# Shaping a Minibinder to a Greasy Cleft Ringed by Charge

The FCP1 homology domain-containing protein from Spirochaetia, the target here, poses a mixed chemical problem. Its binding site has an oily center of aromatic and aliphatic side chains, but acidic, basic and amide groups crowd the rim. A binder must fill the center without overfilling it, and must also answer the charges around it. The binder is an 89-residue helical minibinder. Every structure and every effect on binding described here is computed, resting on how a structure prediction model judged the interface; nothing was measured.

Target sequence: MKLVFDMDNTLSDDFGNKLRPGIKPLLERLKKEGHSLILWTNSGRARAIEILKRNELYEFFDTRIYREDYDPENKKLMKDISLIQADILIDDDPAEIAFNQKNKQKAILVKAYRGKEVETDEEETLKIYKAIQKVNKPFWLF

Starting design: SEKLKEEIKEKTIEEIVELFKELVKEAKGTGDYKKLFREFVKALREKFKDNEGIFSVIFLVAQYLSSSKKEHIYEQLKEVLKEFGDLAR

The target's oily center includes Trp40, Ile65, Tyr70, Leu83 and Ile84. Lys2, Arg64, Asp69, Asp80 and Gln85 supply polar partners. The binder meets them mainly with helix 4 (Phe55, Ile58, Phe59, Leu60, Ala62, Gln63) and helix 5 (Tyr74, Lys78, Leu81), followed by a C-terminal loop. Each design below is compared with the parent sequence, the best design so far.

## Phe59→Leu

Phe59, on helix 4, sits in the oily center against target Trp40, Ile65, Tyr70, Leu83 and Ile84. The substitution exchanges an aromatic ring for a smaller branched chain. By the score, the new design is far superior, and it becomes the parent. Leu59 keeps all five contacts, so the contact list doesn't explain the gain; a less bulky side chain may simply fit better.

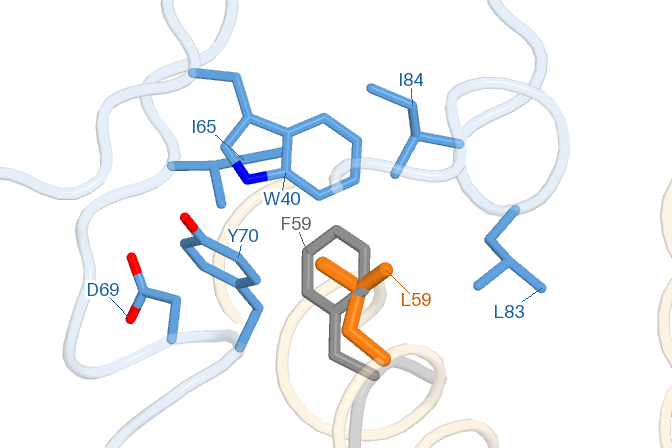
Phe59→Leu, old side chain gray and new one orange, with target residues Trp40, Ile65, Asp69, Tyr70, Leu83 and Ile84 in blue. The close-ups each come from a single predicted structure, whose polar contacts are dashed; the text follows the consensus of the predictions, so the two can differ.

## Leu59→Ala

The same position is now cut back to a single methyl group, where Leu59 had touched all five oily target residues. The design is a far poorer predicted binder, and the parent stays. The model finds no dependable placement for it, so there are no new contacts to read. Alanine is probably too small to fill the space.

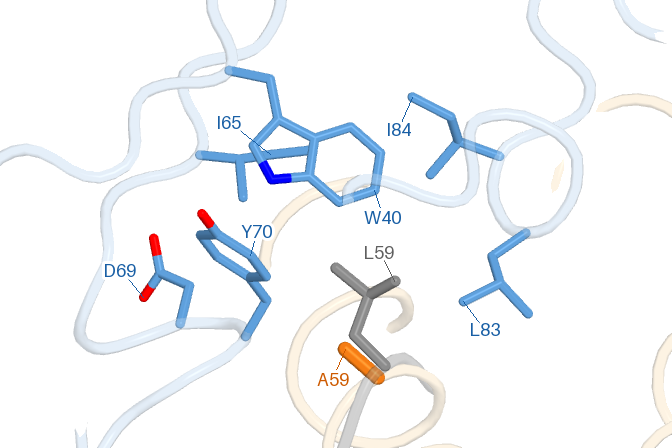
Leu59→Ala, with target residues Trp40, Ile65, Asp69, Tyr70, Leu83 and Ile84.

## Phe55→Pro

One helical turn before position 59, Phe55 packs against target Thr63 and Ile84. Proline is expected to reduce affinity, and the parent is kept. Only marginal contact with Thr63 and Ile84 remains, and the neighboring Glu52 loses its salt bridge and hydrogen bond to Arg64. Proline fits poorly inside a helix, which may explain why the damage spreads.

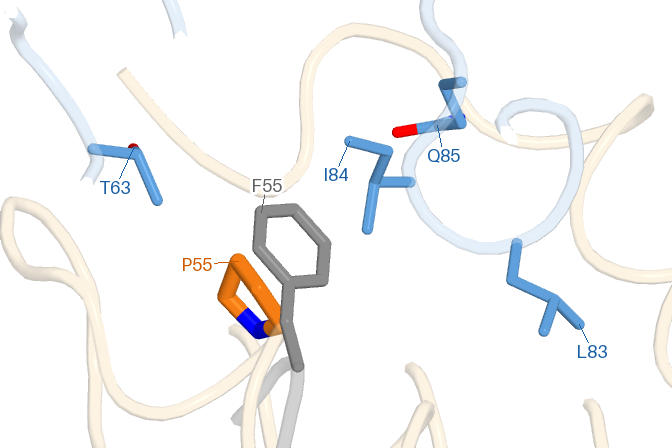
Phe55→Pro, with target residues Thr63, Leu83, Ile84 and Gln85.

## Ala62→Leu

Ala62 is a small helix 4 residue resting against target Leu83. Leucine offers more oily surface but needs more room. The design ranks much lower, leaving the parent unchanged. With no trustworthy pose, its contacts can't be described; crowding is a reasonable inference.

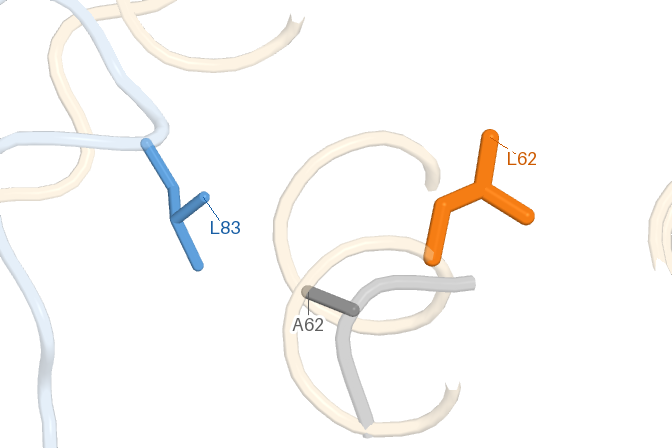
Ala62→Leu, the variant laid onto the earlier design's pose, with target residue Leu83.

## Leu60→Tyr

Leu60 packs against target Tyr70 and Pro72 near the edge of the site. Tyrosine brings a larger ring and a hydroxyl group. The design is predicted to bind more weakly, so leucine stays. Tyr60 retains Pro72 and gains a side-chain hydrogen bond to the backbone of Glu68, but loses Tyr70. The bulkier ring may suit this edge less well, though the contacts don't settle it.

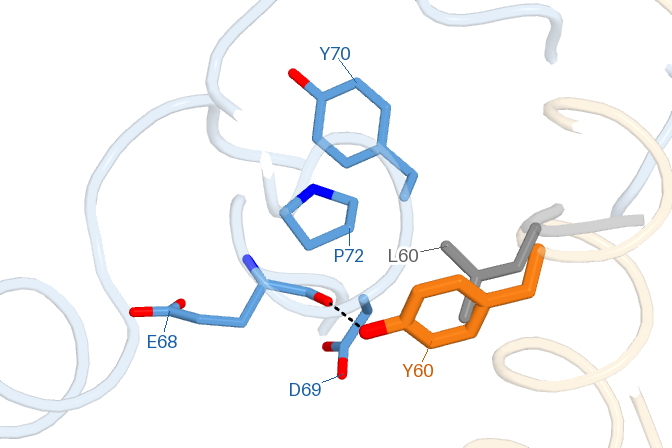
Leu60→Tyr, with target residues Glu68, Asp69, Tyr70 and Pro72.

## Phe55→Tyr

Position 55 returns, with Phe55 again against target Thr63 and Ile84. This substitution keeps the ring and adds a hydroxyl. It is expected to enhance affinity, and Tyr55 is carried forward. The packing survives, joined by side-chain hydrogen bonds to Lys2, Gln85 and the backbone of Ile84. A ring with a polar tip plausibly suits a spot where oily and polar groups meet.

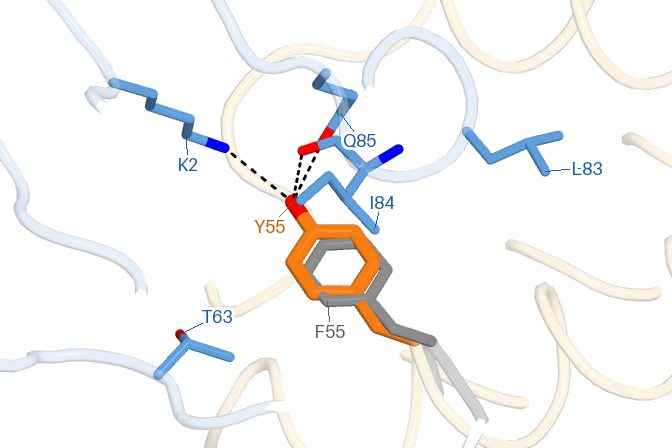
Phe55→Tyr, with target residues Lys2, Thr63, Leu83, Ile84 and Gln85.

## Lys78→Glu

On helix 5, Lys78 forms a salt bridge with target Asp80, packs against Leu83 and hydrogen-bonds to Asn103. Glutamate reverses its charge. The design is inferior by the score, and Lys78 remains. Glu78 still reaches Asn103 and adds Ser82, but gives up Leu83 and places a negative charge near Asp80. That repulsion likely outweighs the new hydrogen bond.

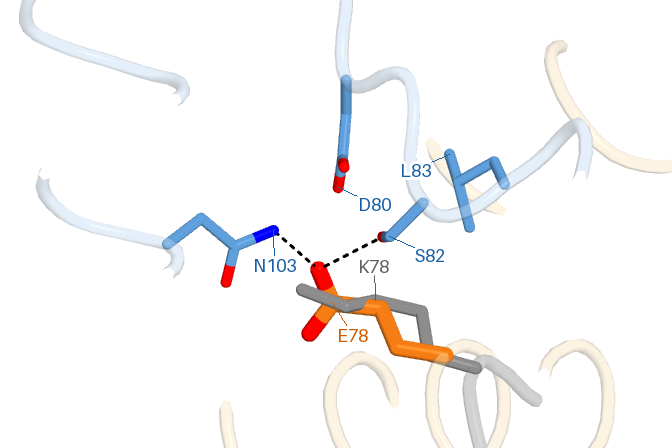
Lys78→Glu, with target residues Asp80, Ser82, Leu83 and Asn103.

## Ala62→Val

Ala62 still rests on target Leu83, and valine is a more modest enlargement than leucine. Even so, the design is a far poorer predicted binder, and alanine stays. Again the model offers no reliable pose. The result fits the idea that space here is tight.

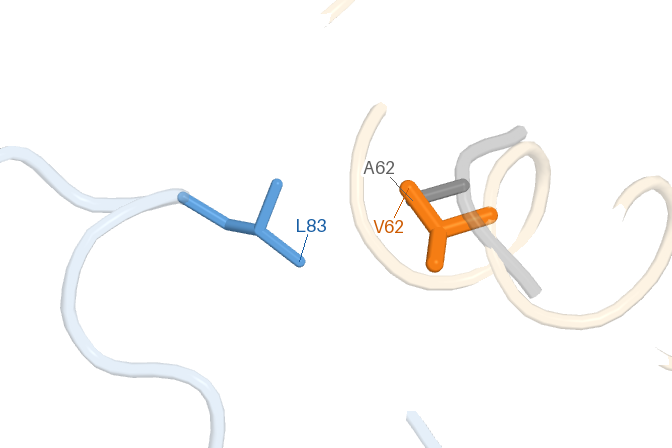
Ala62→Val, with target residue Leu83.

## Leu60→Gln + Val61→Ala + Gln63→Ala

In the parent, Leu60 packs against target Asp69, Tyr70 and Pro72, Gln63 packs against Leu77, and Val61 has no steady target contact. Together, the three substitutions are predicted to bind much more tightly, and all are carried forward. Gln60 keeps only Asp69, and Ala63 makes only slight contact. Elsewhere, Ser56 gains a hydrogen bond to Asp69, while Tyr55 gains Ile65 but loses its bond to Gln85. A more polar side chain may suit the acidic edge, but no single substitution can claim the credit.

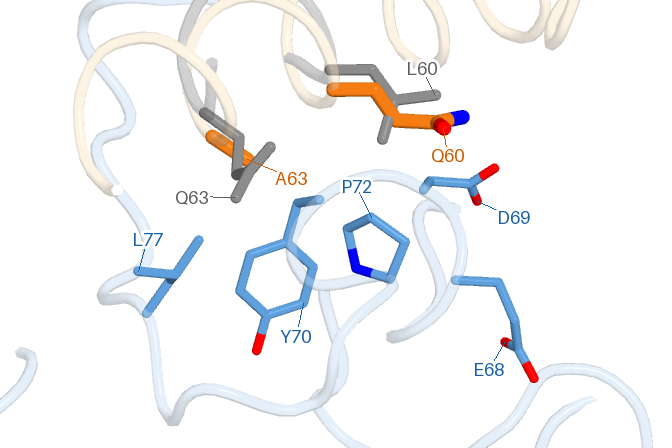
Leu60→Gln and Gln63→Ala, with target residues Glu68, Asp69, Tyr70, Pro72 and Leu77.

## Asn51→Thr + Tyr55→Leu + Ser66→Phe

Tyr55 packs against target Thr63, Ile65 and Ile84 and hydrogen-bonds to Lys2 and the backbone of Ile84. Asn51 and Ser66 only graze Thr63 and Leu77. This design ranks about level with its parent, which is retained. Leu55 keeps Ile65 and Ile84 but loses the hydrogen bonds; Phe66 adds only a light touch on Phe99. Effects may offset one another, but the combination can't show which.

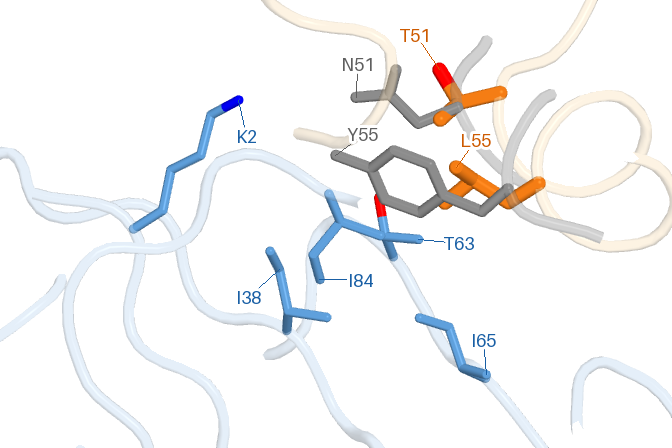
Tyr55→Leu and Asn51→Thr, with target residues Lys2, Ile38, Thr63, Ile65 and Ile84.

## Ser67→Met

Ser67, near the end of helix 4, has no steady target contact. Methionine is longer and oilier. The design ranks far lower, and serine stays. No dependable pose emerges, and the contacts don't explain so large a loss.

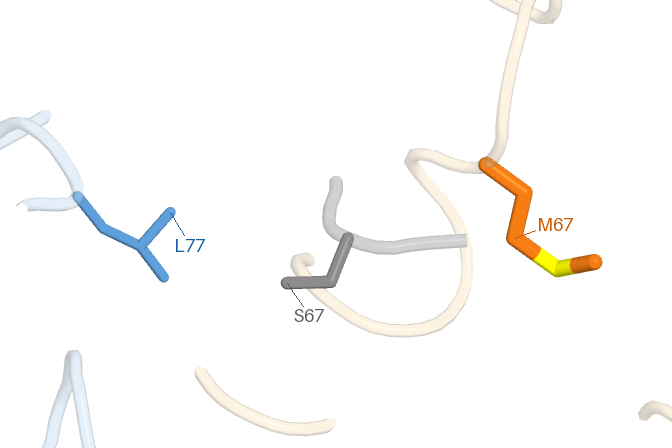
Ser67→Met, the variant laid onto the earlier design's pose, with target residue Leu77.

## Ser66→Arg

Ser66 lightly touches target Leu77, and arginine could reach further. The score barely distinguishes the two designs, so the parent stands. Arg66 does pack against Leu77, and its side chain hydrogen-bonds to the backbone of Met78. Perhaps the cost of ordering a long, flexible side chain cancels the benefit.

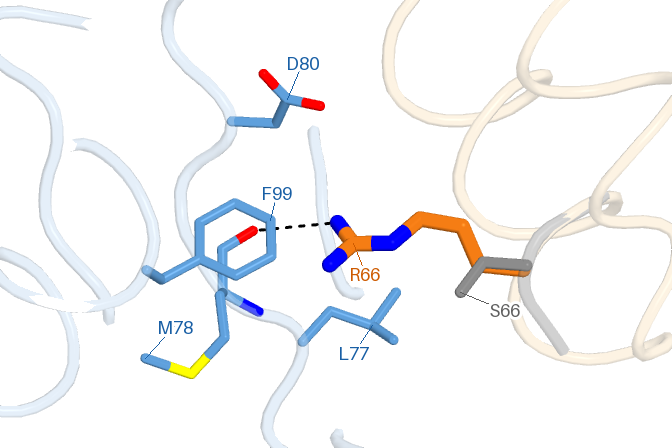
Ser66→Arg, with target residues Leu77, Met78, Asp80 and Phe99.

## Tyr74→Trp

Tyr74, on helix 5, hydrogen-bonds to target Asp80 and packs against Leu83. Tryptophan is larger and lacks the hydroxyl. The design is predicted to bind far more weakly, and tyrosine remains. Trp74 keeps Leu83 but not the bond to Asp80; Ala62 and Lys78 lose Leu83, and Lys78 also loses Asn103. The extra bulk may disturb these neighbors.

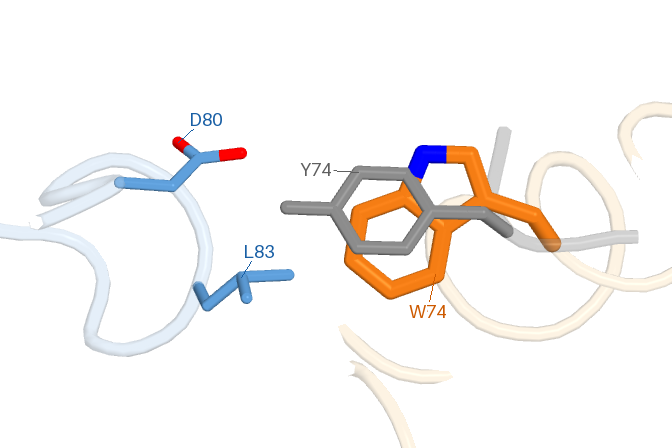
Tyr74→Trp, with target residues Asp80 and Leu83.

## Ile8→Val + Glu26→Lys + Ser66→Arg

Ile8 and Glu26 lie on helices 1 and 2, without steady target contacts; Ser66 only grazes Leu77. The combination is far inferior by the score, and none of it is kept. The binder's pose shifts, Arg66 finds no steady partner, and backbone hydrogen bonds from Leu81 and Gly85 to target Gln85 disappear. Since Ser66→Arg alone was nearly neutral, it seems unlikely to be the whole cause, but the contacts don't identify another.

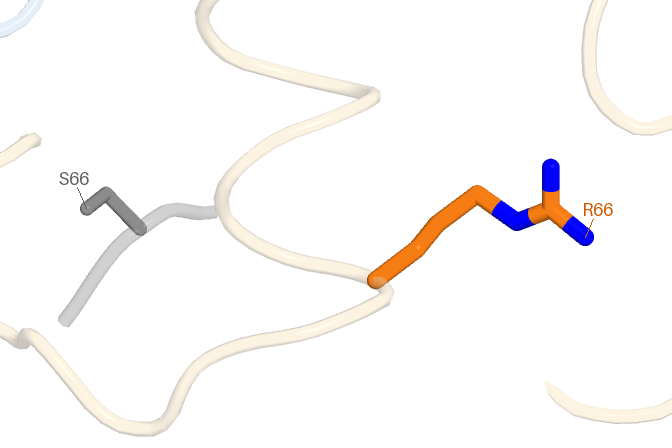
Ser66→Arg, the old binder laid onto the new pose, with no target residue close enough to be drawn.

## Glu52→Lys

At the start of helix 4, Glu52 packs against target Thr63 and holds Arg64 through a salt bridge and a hydrogen bond to its backbone. Lysine reverses the charge. Affinity is expected to fall, and glutamate stays. Lys52 loses these contacts and lies near the target's Arg45, another positive charge. Repulsion in place of attraction is the likely reason.

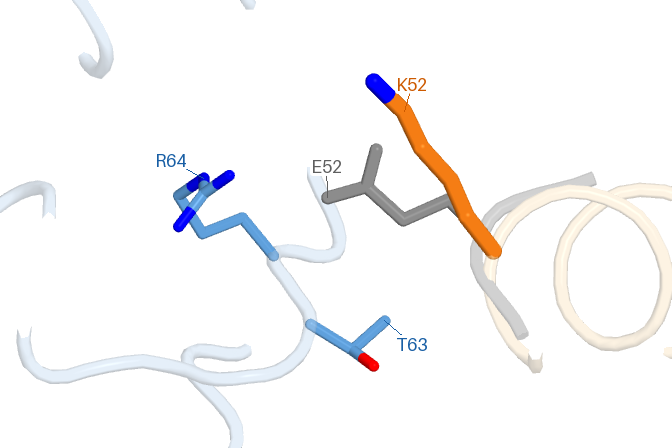
Glu52→Lys, with target residues Thr63 and Arg64.

## Ala63→Met + Ser66→Gly + Leu81→Trp

Ala63 and Ser66 make slight target contacts, whereas Leu81 packs against Leu83 and makes a backbone hydrogen bond to Gln85. The trio is a far poorer predicted binder, and the parent holds. Met63 gains Leu77, and Trp81 keeps its contacts while adding a side-chain hydrogen bond to the backbone of Leu83. Yet Lys78 loses Asn103, and the C-terminal loop loses contacts with Gln85. Added bulk may be to blame, but the substitutions weren't separated.

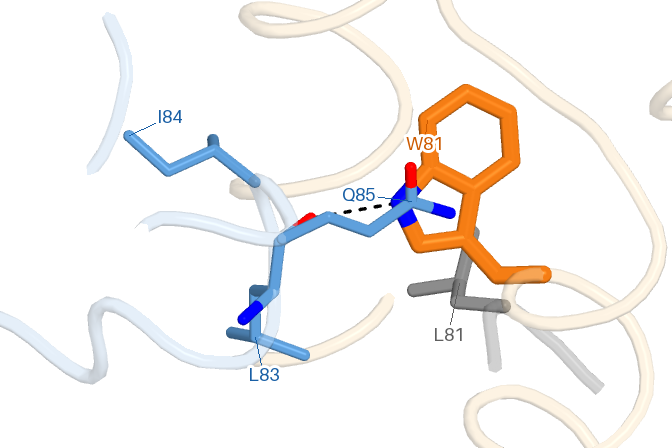
Leu81→Trp, with target residues Leu83, Ile84 and Gln85.

## Leu87→His

Leu87, in the C-terminal loop, packs against target Gln85. Histidine is more polar. The two designs are nearly indistinguishable by the score, and leucine is retained. His87 has no steady target contact, and Gly85's backbone hydrogen bond to Gln85 is also lost. The loop's contacts may therefore contribute little.

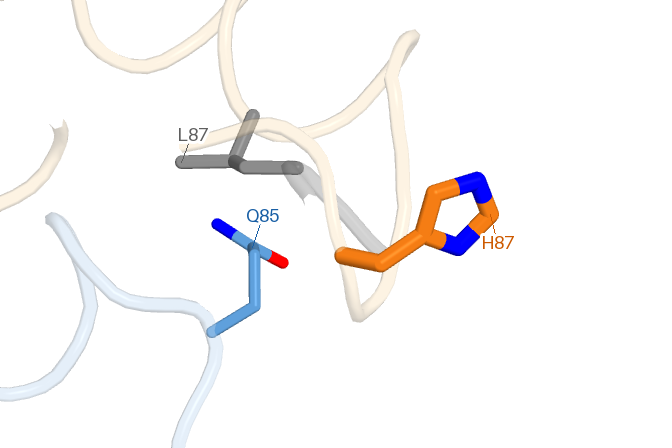
Leu87→His, with target residue Gln85.

## Ser56→Lys + Leu59→Phe + Gln60→Leu

Ser56 hydrogen-bonds to target Asp69, Leu59 fills the oily center, and Gln60 packs against Asp69. The joint change ranks far lower, and the parent is kept. Phe59 covers the old contacts and adds Asp69, Leu60 turns to Pro72, and Lys56 only skims Asp69, while Glu52 loses Thr63 and Arg64. The return of the bulkier ring may contribute, but the three effects can't be divided.

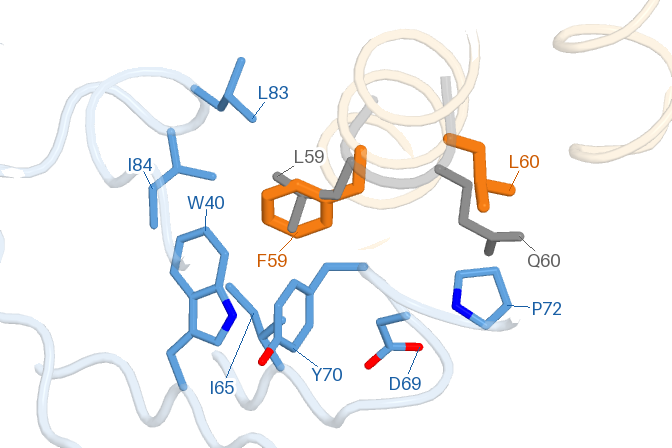
Leu59→Phe and Gln60→Leu, with target residues Trp40, Ile65, Asp69, Tyr70, Pro72, Leu83 and Ile84.

## The Best Design

The best design overall carries Phe55→Tyr, Phe59→Leu, Leu60→Gln, Val61→Ala and Gln63→Ala. It is a far better predicted binder than the starting design.

Final design: SEKLKEEIKEKTIEEIVELFKELVKEAKGTGDYKKLFREFVKALREKFKDNEGIYSVILQAAAYLSSSKKEHIYEQLKEVLKEFGDLAR

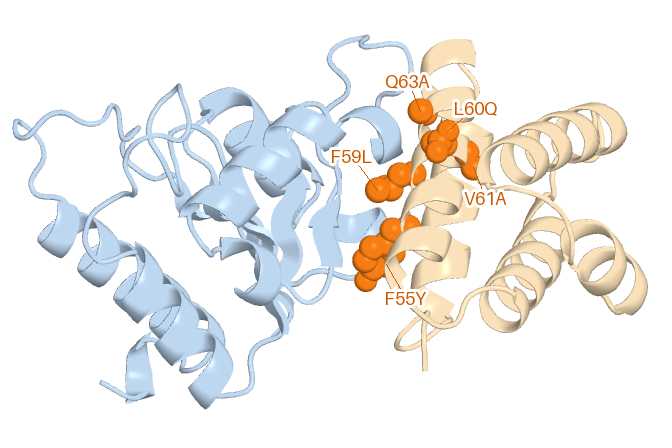
The whole final complex, target pale blue and binder pale orange, with the side chains that differ from the start as orange spheres.

## What This Target Wants from a Binder

The predictions favor a helix 4 that fills the oily center with a mid-sized aliphatic side chain. At position 59, leucine outscores both phenylalanine and alanine. Position 62, facing target Leu83, calls for alanine; even valine appears too large.

Around that center, the predictions favor matched charge and polarity: glutamate at 52 near Arg64, lysine at 78 near Asp80, and tyrosine at 74, where tryptophan fares far worse. At 55, tyrosine improves on phenylalanine and proline is harmful, yet a combination containing leucine scored about the same, so the hydroxyl may not be essential.

Other lessons are less certain. Glutamine at 60 and alanines at 61 and 63 are favored as a set, not individually. Position 66 tolerates arginine alone, and 87 accepts leucine or histidine, but methionine at 67 is strongly disfavored for reasons the contacts don't reveal. The main things to avoid are reversed charges at 52 and 78, proline at 55, and added bulk at 62 or 74.